The surface this antibody covers runs from a strand, through a short loop, to one face of a helix, mixing hydrophobic side chains with exposed backbone and a few charges. It belongs to a DUF6894 domain-containing protein from Bradyrhizobium, and the binder is an Fv.

Target: MSRFFFDLFFDRYVVLDPGGMLFEYPTSAAAAADELARHLLLMRSELRNSGSWIRVRDERRREVYRSSIDPDAAGGSTT

Starting design: VH: QVQLVQSGAEVKKPGSSVKVSCKASGGSISNYAVGWVRQAPGQGLEWMGVIVLSFDLTDYPQRFQGRVTITADESTATAYMELRSLRSDDTAVYYCARGRDGEPFALYFAYWGQGTLVTVSS VL: DIQMTQSPSSLSASVGDRVTITCRASDMIFHFLNWYQHKPGEAPKLLIYSADILETGVPSRFSGSGSGTDFTLTINNLQPEDFATYYCQQDFSLLASFGGGTKVEIK

The predicted pose of the binder on its target:
Amino acid sequence: MSRFFFDLFFDRYVVLDPGGMLFEYPTSAAAAADELARHLLLMRSELRNSGSWIRVRDERRREVYRSSIDPDAAGGSTT
Amino acid sequence: QVQLVQSGAEVKKPGSSVKVSCKASGGSISNYAVGWVRQAPGQGLEWMGVIVLSFDLTDYPQRFQGRVTITADESTATAYMELRSLRSDDTAVYYCARGRDGEPFALYFAYWGQGTLVTVSS
Amino acid sequence: DIQMTQSPSSLSASVGDRVTITCRASDMIFHFLNWYQHKPGEAPKLLIYSADILETGVPSRFSGSGSGTDFTLTINNLQPEDFATYYCQQDFSLLASFGGGTKVEIK
């Protein structure tokens, strides 16, 4: 079990996750990041078409994964 | 440590509006979320909304539909909450709140204003 | 909007007791759940943030647990100063809603 942190990148800002969550494996943390990004997209309408994303960090502050909040809408108005 | 200093108590008539100020004395508000929370007598804490000035972002619960406006002035490190069309059930203590220094954009609040009693009576 | 259901609404306890307060979210909020203590005439006080991180200066008899939708605040060895109302608050959304509160009263 180790702790992974889910930072939000939004515009020019970073919102750091202060507490993180415990996972047995890094792949479980990556799956949680994808779930978190999907929920943020649903719950935070201002993040749609924003290019916002989640950075997963381990306990040594190293980036181990990224998840786009809206992976289908990167900079476009495709309908 | 920043102190959130709010404007004084107010007595208002139904149908009027109130504007409560919140000055971040010894600190800033630009990269911090400033939240507004109220408590009516005998009731719990109620979220009223938030401003994140550096994001140019405000958000309000639907229950306050068009009645609340939260603004901020970076130069004076002061946030404002205006509640319009006051009713007697808006009688409450109104608080502003901000995250701890070094935790920008936090929505968990270590710093709270002293509260502003707004009494709405005819 | 995310609804926070807190229980019980009140409880009576004695000094030295262990008390448990629960909070349930209407939607997934991961670990984005905070706990506050509120006493009459005072501003709310942050106890726990991010579900289980104790705020600086808060006694270790307070602890938080849970993730997803179900969360618990535990007070071990209840002290006279702990008689207050406790609120959970989700901060997953900018509409950062509070639970209804739990009033902890002396028995």

Nothing here is measured: structures are predicted, and effects on binding are judged from those models. Numbering is sequential along each chain. Binder residues carry VH or VL, and unlabelled residues are the target's. Each step is made on, and compared with, the working design, the best so far.

Q: What do VL F30W and VL H31T do?

A: VL F30 rests against M21 and helix residues E35, L36 and H39, while VL H31 hydrogen-bonds to D17 and contacts G20 and M21. The result is a large predicted loss, with no reliable placement of the antibody. Tryptophan may crowd the helix, or threonine may fall short of D17.

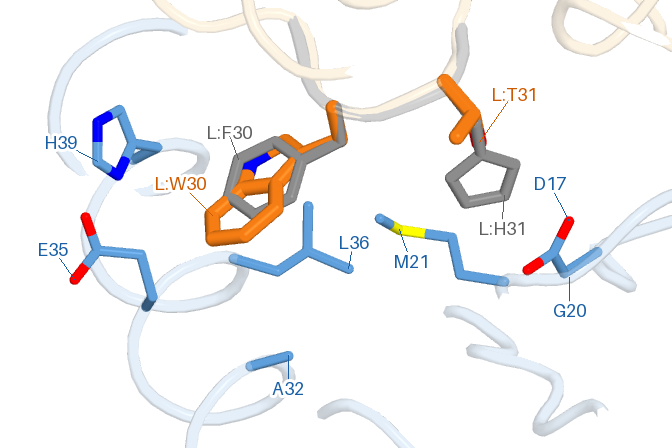
VL F30W and VL H31T near D17, M21 and H39, overlaid on the earlier pose, with old side chains gray, new ones orange and target residues blue. Each close-up shows one of several predicted models, with close polar atoms joined by dashes; the text counts only contacts that most of the models share.

Q: How about VH F105L with VL F30Y?

A: VH F105 lies on strand residues Y13 and V15, and VL F30 on the helix. The pair is predicted to weaken binding sharply. The model finds no dependable pose, so contacts cannot say which mutation is responsible.

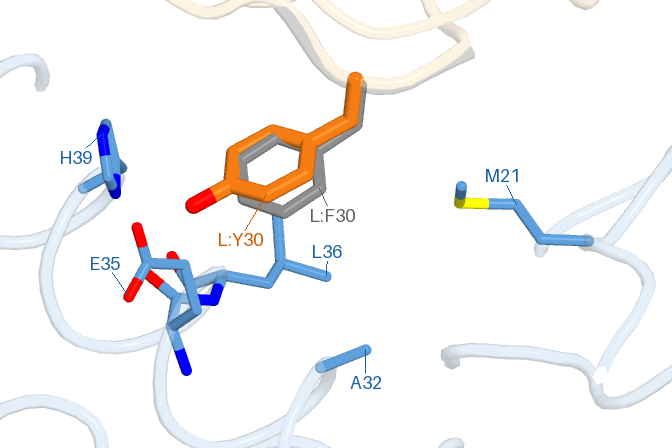
VL F30Y near M21, L36 and H39, overlaid on the earlier pose.

Q: What happens with VH A106S and VL S93F?

A: VH A106 has no consistent contact, and VL S93 only grazes R44. This step comes out ahead in the prediction and becomes the working design. VL F93 meets L40 and R44, adding a backbone hydrogen bond to R44, while VH S106 brushes L16. Covering more hydrophobic surface plausibly outweighs a lost hydrogen bond from VH S54 to Y13, though neither mutation is tested alone.

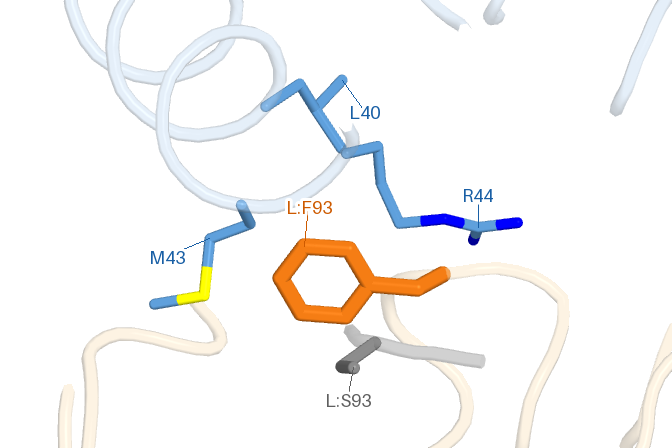
VL S93F beside L40, M43 and R44.

Q: Next, what of VH F105Y and VL F92H?

A: VH F105 covers Y13, V14 and V15; VL F92 covers L36, H39 and L40. The variant falls far behind in the prediction. VH Y105 keeps Y13 and V15, but VL H92 holds only L36. A smaller, polar ring probably suits that leucine-rich patch poorly.

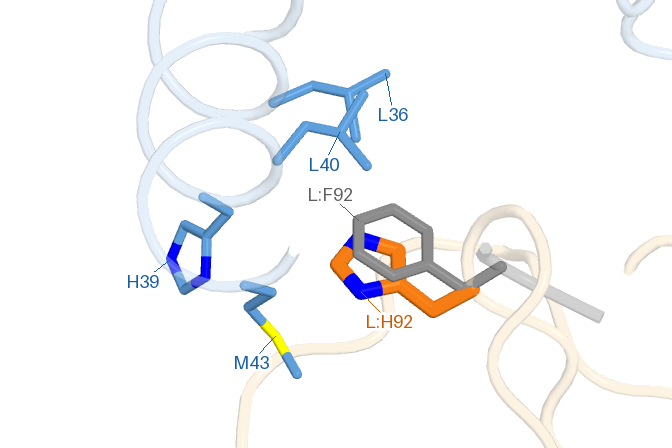
VL F92H beside L36, H39 and L40.

Q: And if VL F92H is paired with VH D56P?

A: VH D56 lightly contacts R12, and VL F92 sits on the helix. Again the predicted loss is large, this time without a trustworthy pose. Histidine is the common factor, although proline could also distort CDR-H2.

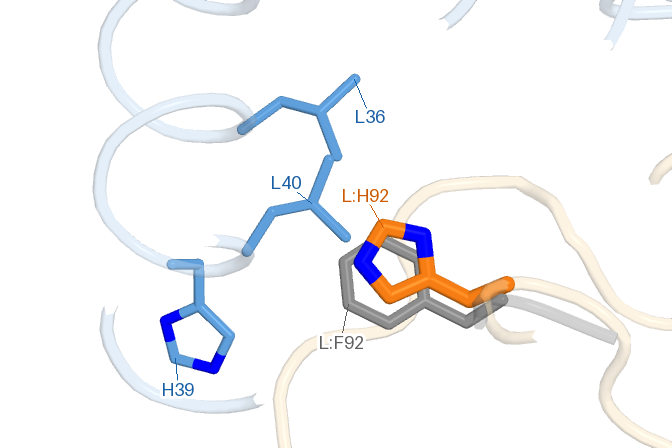
VL F92H near L36, H39 and L40, overlaid on the earlier pose.

Q: Where do VH S54W and VL M28Q lead?

A: VH S54 skims R12, and VL M28 leans on H39. Together the mutations are predicted to weaken binding. VH W54 finds no lasting contact, and VL Q28 keeps H39. Elsewhere, VL I53 leaves G19 and VL F93 reaches L47. These shifts offer no clear explanation.

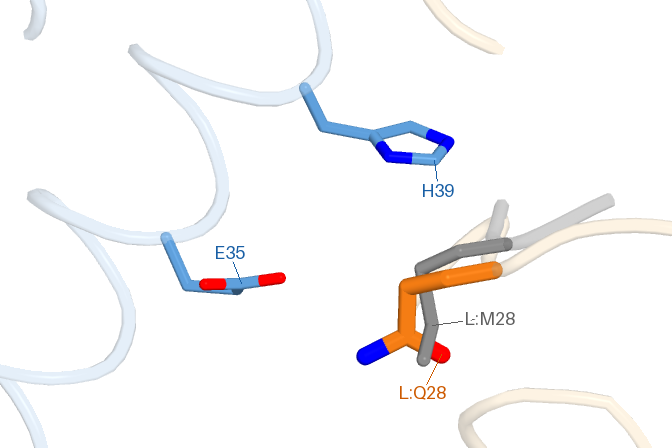
VL M28Q beside E35 and H39.

Q: What comes of VH F55W plus VL S50R?

A: VH F55 contacts R12 and Y13, with a backbone hydrogen bond to R12. VL S50 sits against G19 and hydrogen-bonds to its backbone. A large predicted loss follows, and the pose is uncertain. Both replacements are bigger, so crowding is a possible cause.

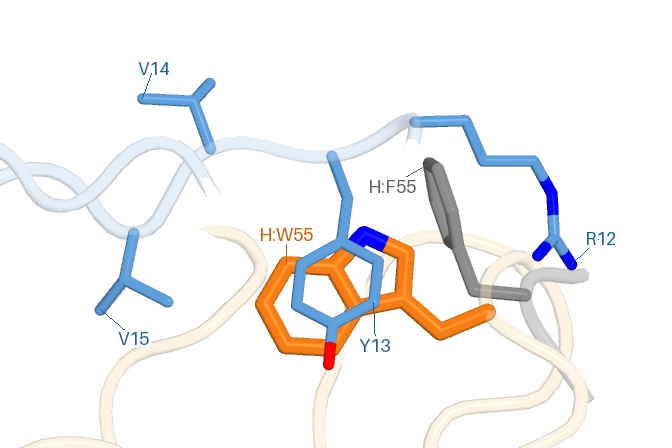
VH F55W near R12, Y13 and V15, overlaid on the earlier pose.

Q: What does VL F92P do alone?

A: It removes the ring that spans L36, H39 and L40, and comes out behind in the prediction. Proline makes no stable contact, and VH F105 loses V15. Together with the histidine variants, this suggests that the helix needs a broad hydrophobic partner here.

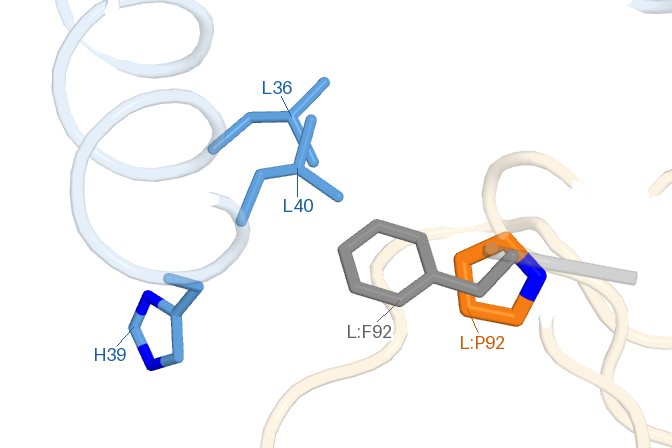
VL F92P beside L36, H39 and L40.

Q: How do VL D27F and VL F30M fare?

A: VL D27 sits at the fringe of H39 and M43, while VL F30 contacts E35, L36 and H39. Binding is predicted to weaken greatly. With no convincing pose, the cause could lie at either CDR-L1 position.

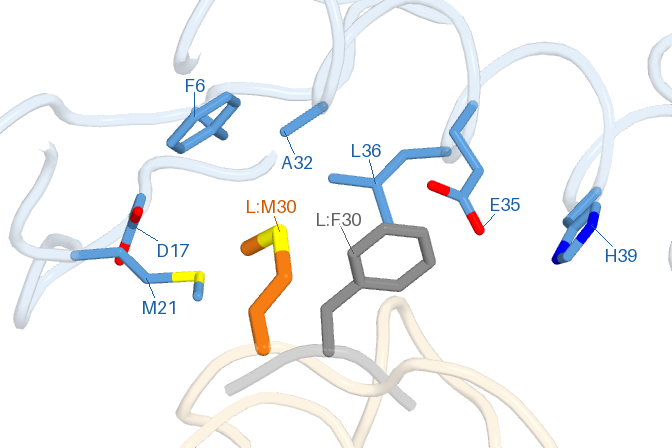
VL F30M near M21, E35, L36 and H39.

Q: What about VL D27E with VL F93V?

A: VL D27 just reaches the helix, and VL F93 engages L40 and R44. The outcome is a predicted loss. Yet VL E27 contacts M43, and VL V93 keeps both partners and the backbone hydrogen bond while adding M43. Contacts do not explain this, though valine may bury less surface than phenylalanine.

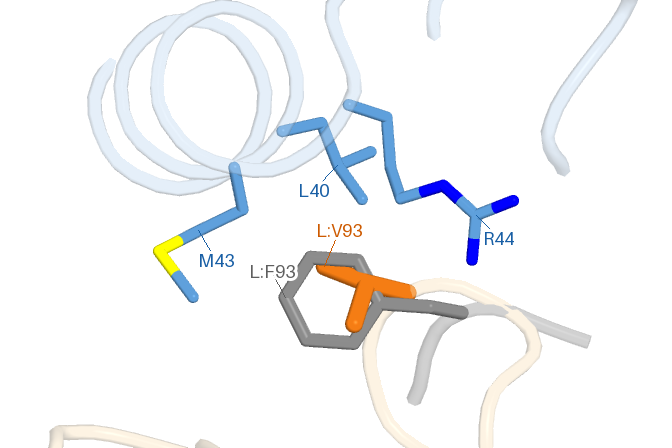
VL F93V beside L40, M43 and R44.

Q: What is the effect of VL S50Y?

A: The serine it replaces hydrogen-bonds to the backbone of G19. Tyrosine lands far behind in the prediction, without a reliable pose. Glycine lets a partner approach closely, so there is probably little room for a ring, or for the arginine tried earlier.

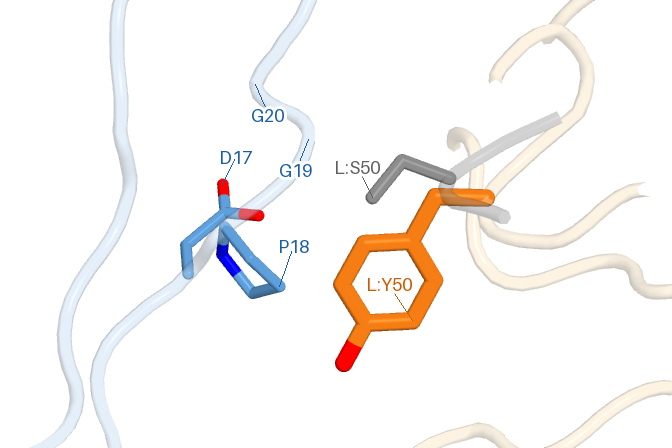
VL S50Y near D17, P18, G19 and G20.

Q: What follows from VH F55E and VL Y49L?

A: VH F55 lies against R12 and Y13, and framework residue VL Y49 against P18. The pair gives a predicted gain and is carried forward. VH E55 keeps Y13, VL L49 keeps P18, and VL F92 picks up M43. Glutamate may suit the positive charge of nearby R12, but no salt bridge appears, so the reason stays open.

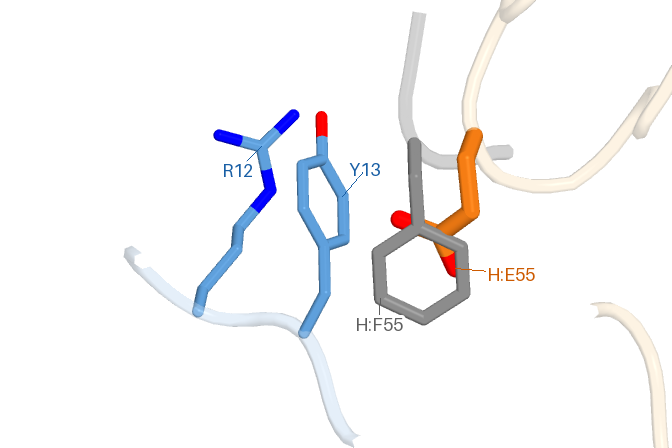
VH F55E beside R12 and Y13.

Q: What does VH F105L do by itself?

A: The phenylalanine rests on Y13 and V15. Leucine is predicted to strengthen binding and joins the working design. It keeps both contacts, and VH S106 now hydrogen-bonds to the backbone of L16, perhaps because a smaller neighbour lets CDR-H3 settle. This casts suspicion on VL F30Y in the second step, although the background has since changed.

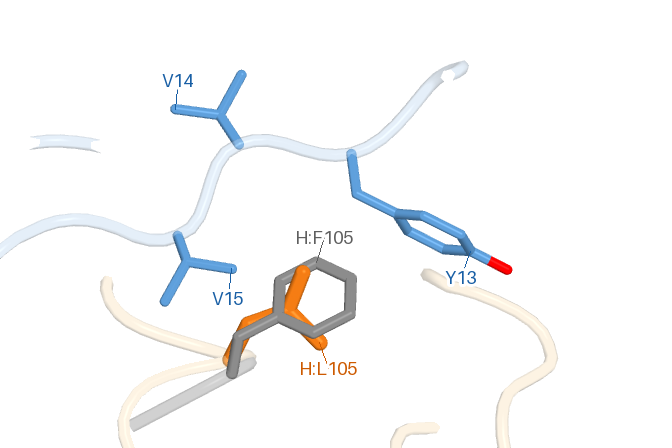
VH F105L beside Y13, V14 and V15.

Q: How does VL F30Y go with VL L49M?

A: VL F30 contacts E35, L36 and H39, and VL L49 contacts P18. The prediction shows a large loss. VL Y30 retains only L36, VL M49 slips off P18, and hydrogen bonds to L16 and H39 disappear. A new salt bridge from VH E55 to R12 evidently does not compensate. The added hydroxyl may fit badly against the helix.

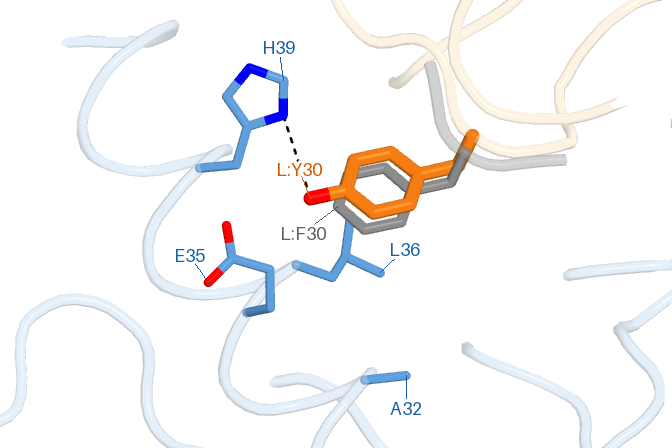
VL F30Y beside A32, E35, L36 and H39.

Q: What do VH T58L and VL F30Q bring?

A: VH T58 has no regular contact, while VL F30 lies on E35, L36 and H39. The pair comes out ahead in the prediction and is kept. VH L58 also stays clear of the target, and VL Q30 only brushes F6, M21, A32 and L36. However, VL M28 gains L36 while losing its backbone hydrogen bond to H39, VL F93 gains I54, and VL L95 gains R44. Removing the ring may let its neighbours reseat, but methionine brought no gain in its own pairing, and VH T58L may contribute.

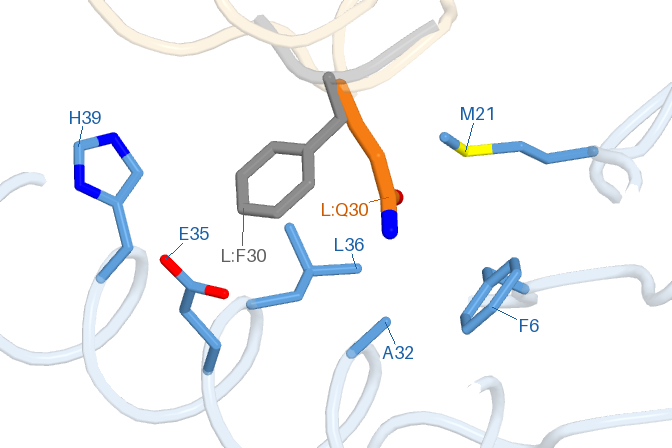
VL F30Q beside F6, M21, A32 and L36.

This is the best design overall, far ahead of the start in the prediction and with a confidently modelled interface. It carries VH F55E, T58L, F105L and A106S, and VL F30Q, Y49L and S93F.

Final design: VH: QVQLVQSGAEVKKPGSSVKVSCKASGGSISNYAVGWVRQAPGQGLEWMGVIVLSEDLLDYPQRFQGRVTITADESTATAYMELRSLRSDDTAVYYCARGRDGEPLSLYFAYWGQGTLVTVSS VL: DIQMTQSPSSLSASVGDRVTITCRASDMIQHFLNWYQHKPGEAPKLLILSADILETGVPSRFSGSGSGTDFTLTINNLQPEDFATYYCQQDFFLLASFGGGTKVEIK

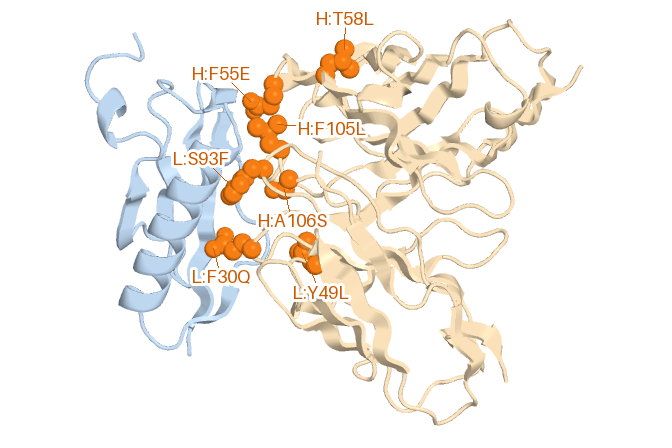
The final complex, with the target pale blue, the binder pale orange and side chains that differ from the start as orange spheres.

So what does this target want? The predictions favor broad hydrophobic side chains at its helix: VL F92 covers L36, H39 and L40, and VL F93 reaches L8, V15, L36, L40 and I54. At Y13 and V15, they prefer leucine to phenylalanine at VH 105.

The loop from L16 to G20 appears to suit compact hydrogen-bonding partners: VH S106 for the L16 backbone, VL H31 for D17 and VL S50 for the G19 backbone. VL L49 and VH Y108 cover P18, and VL D52 forms a salt bridge with R3.

The clearest things to avoid in these models are bulk at VL 50 and proline at VL 92. Histidine at VL 92 and larger rings at VL 30 also look unfavorable, though that evidence comes only from paired mutations.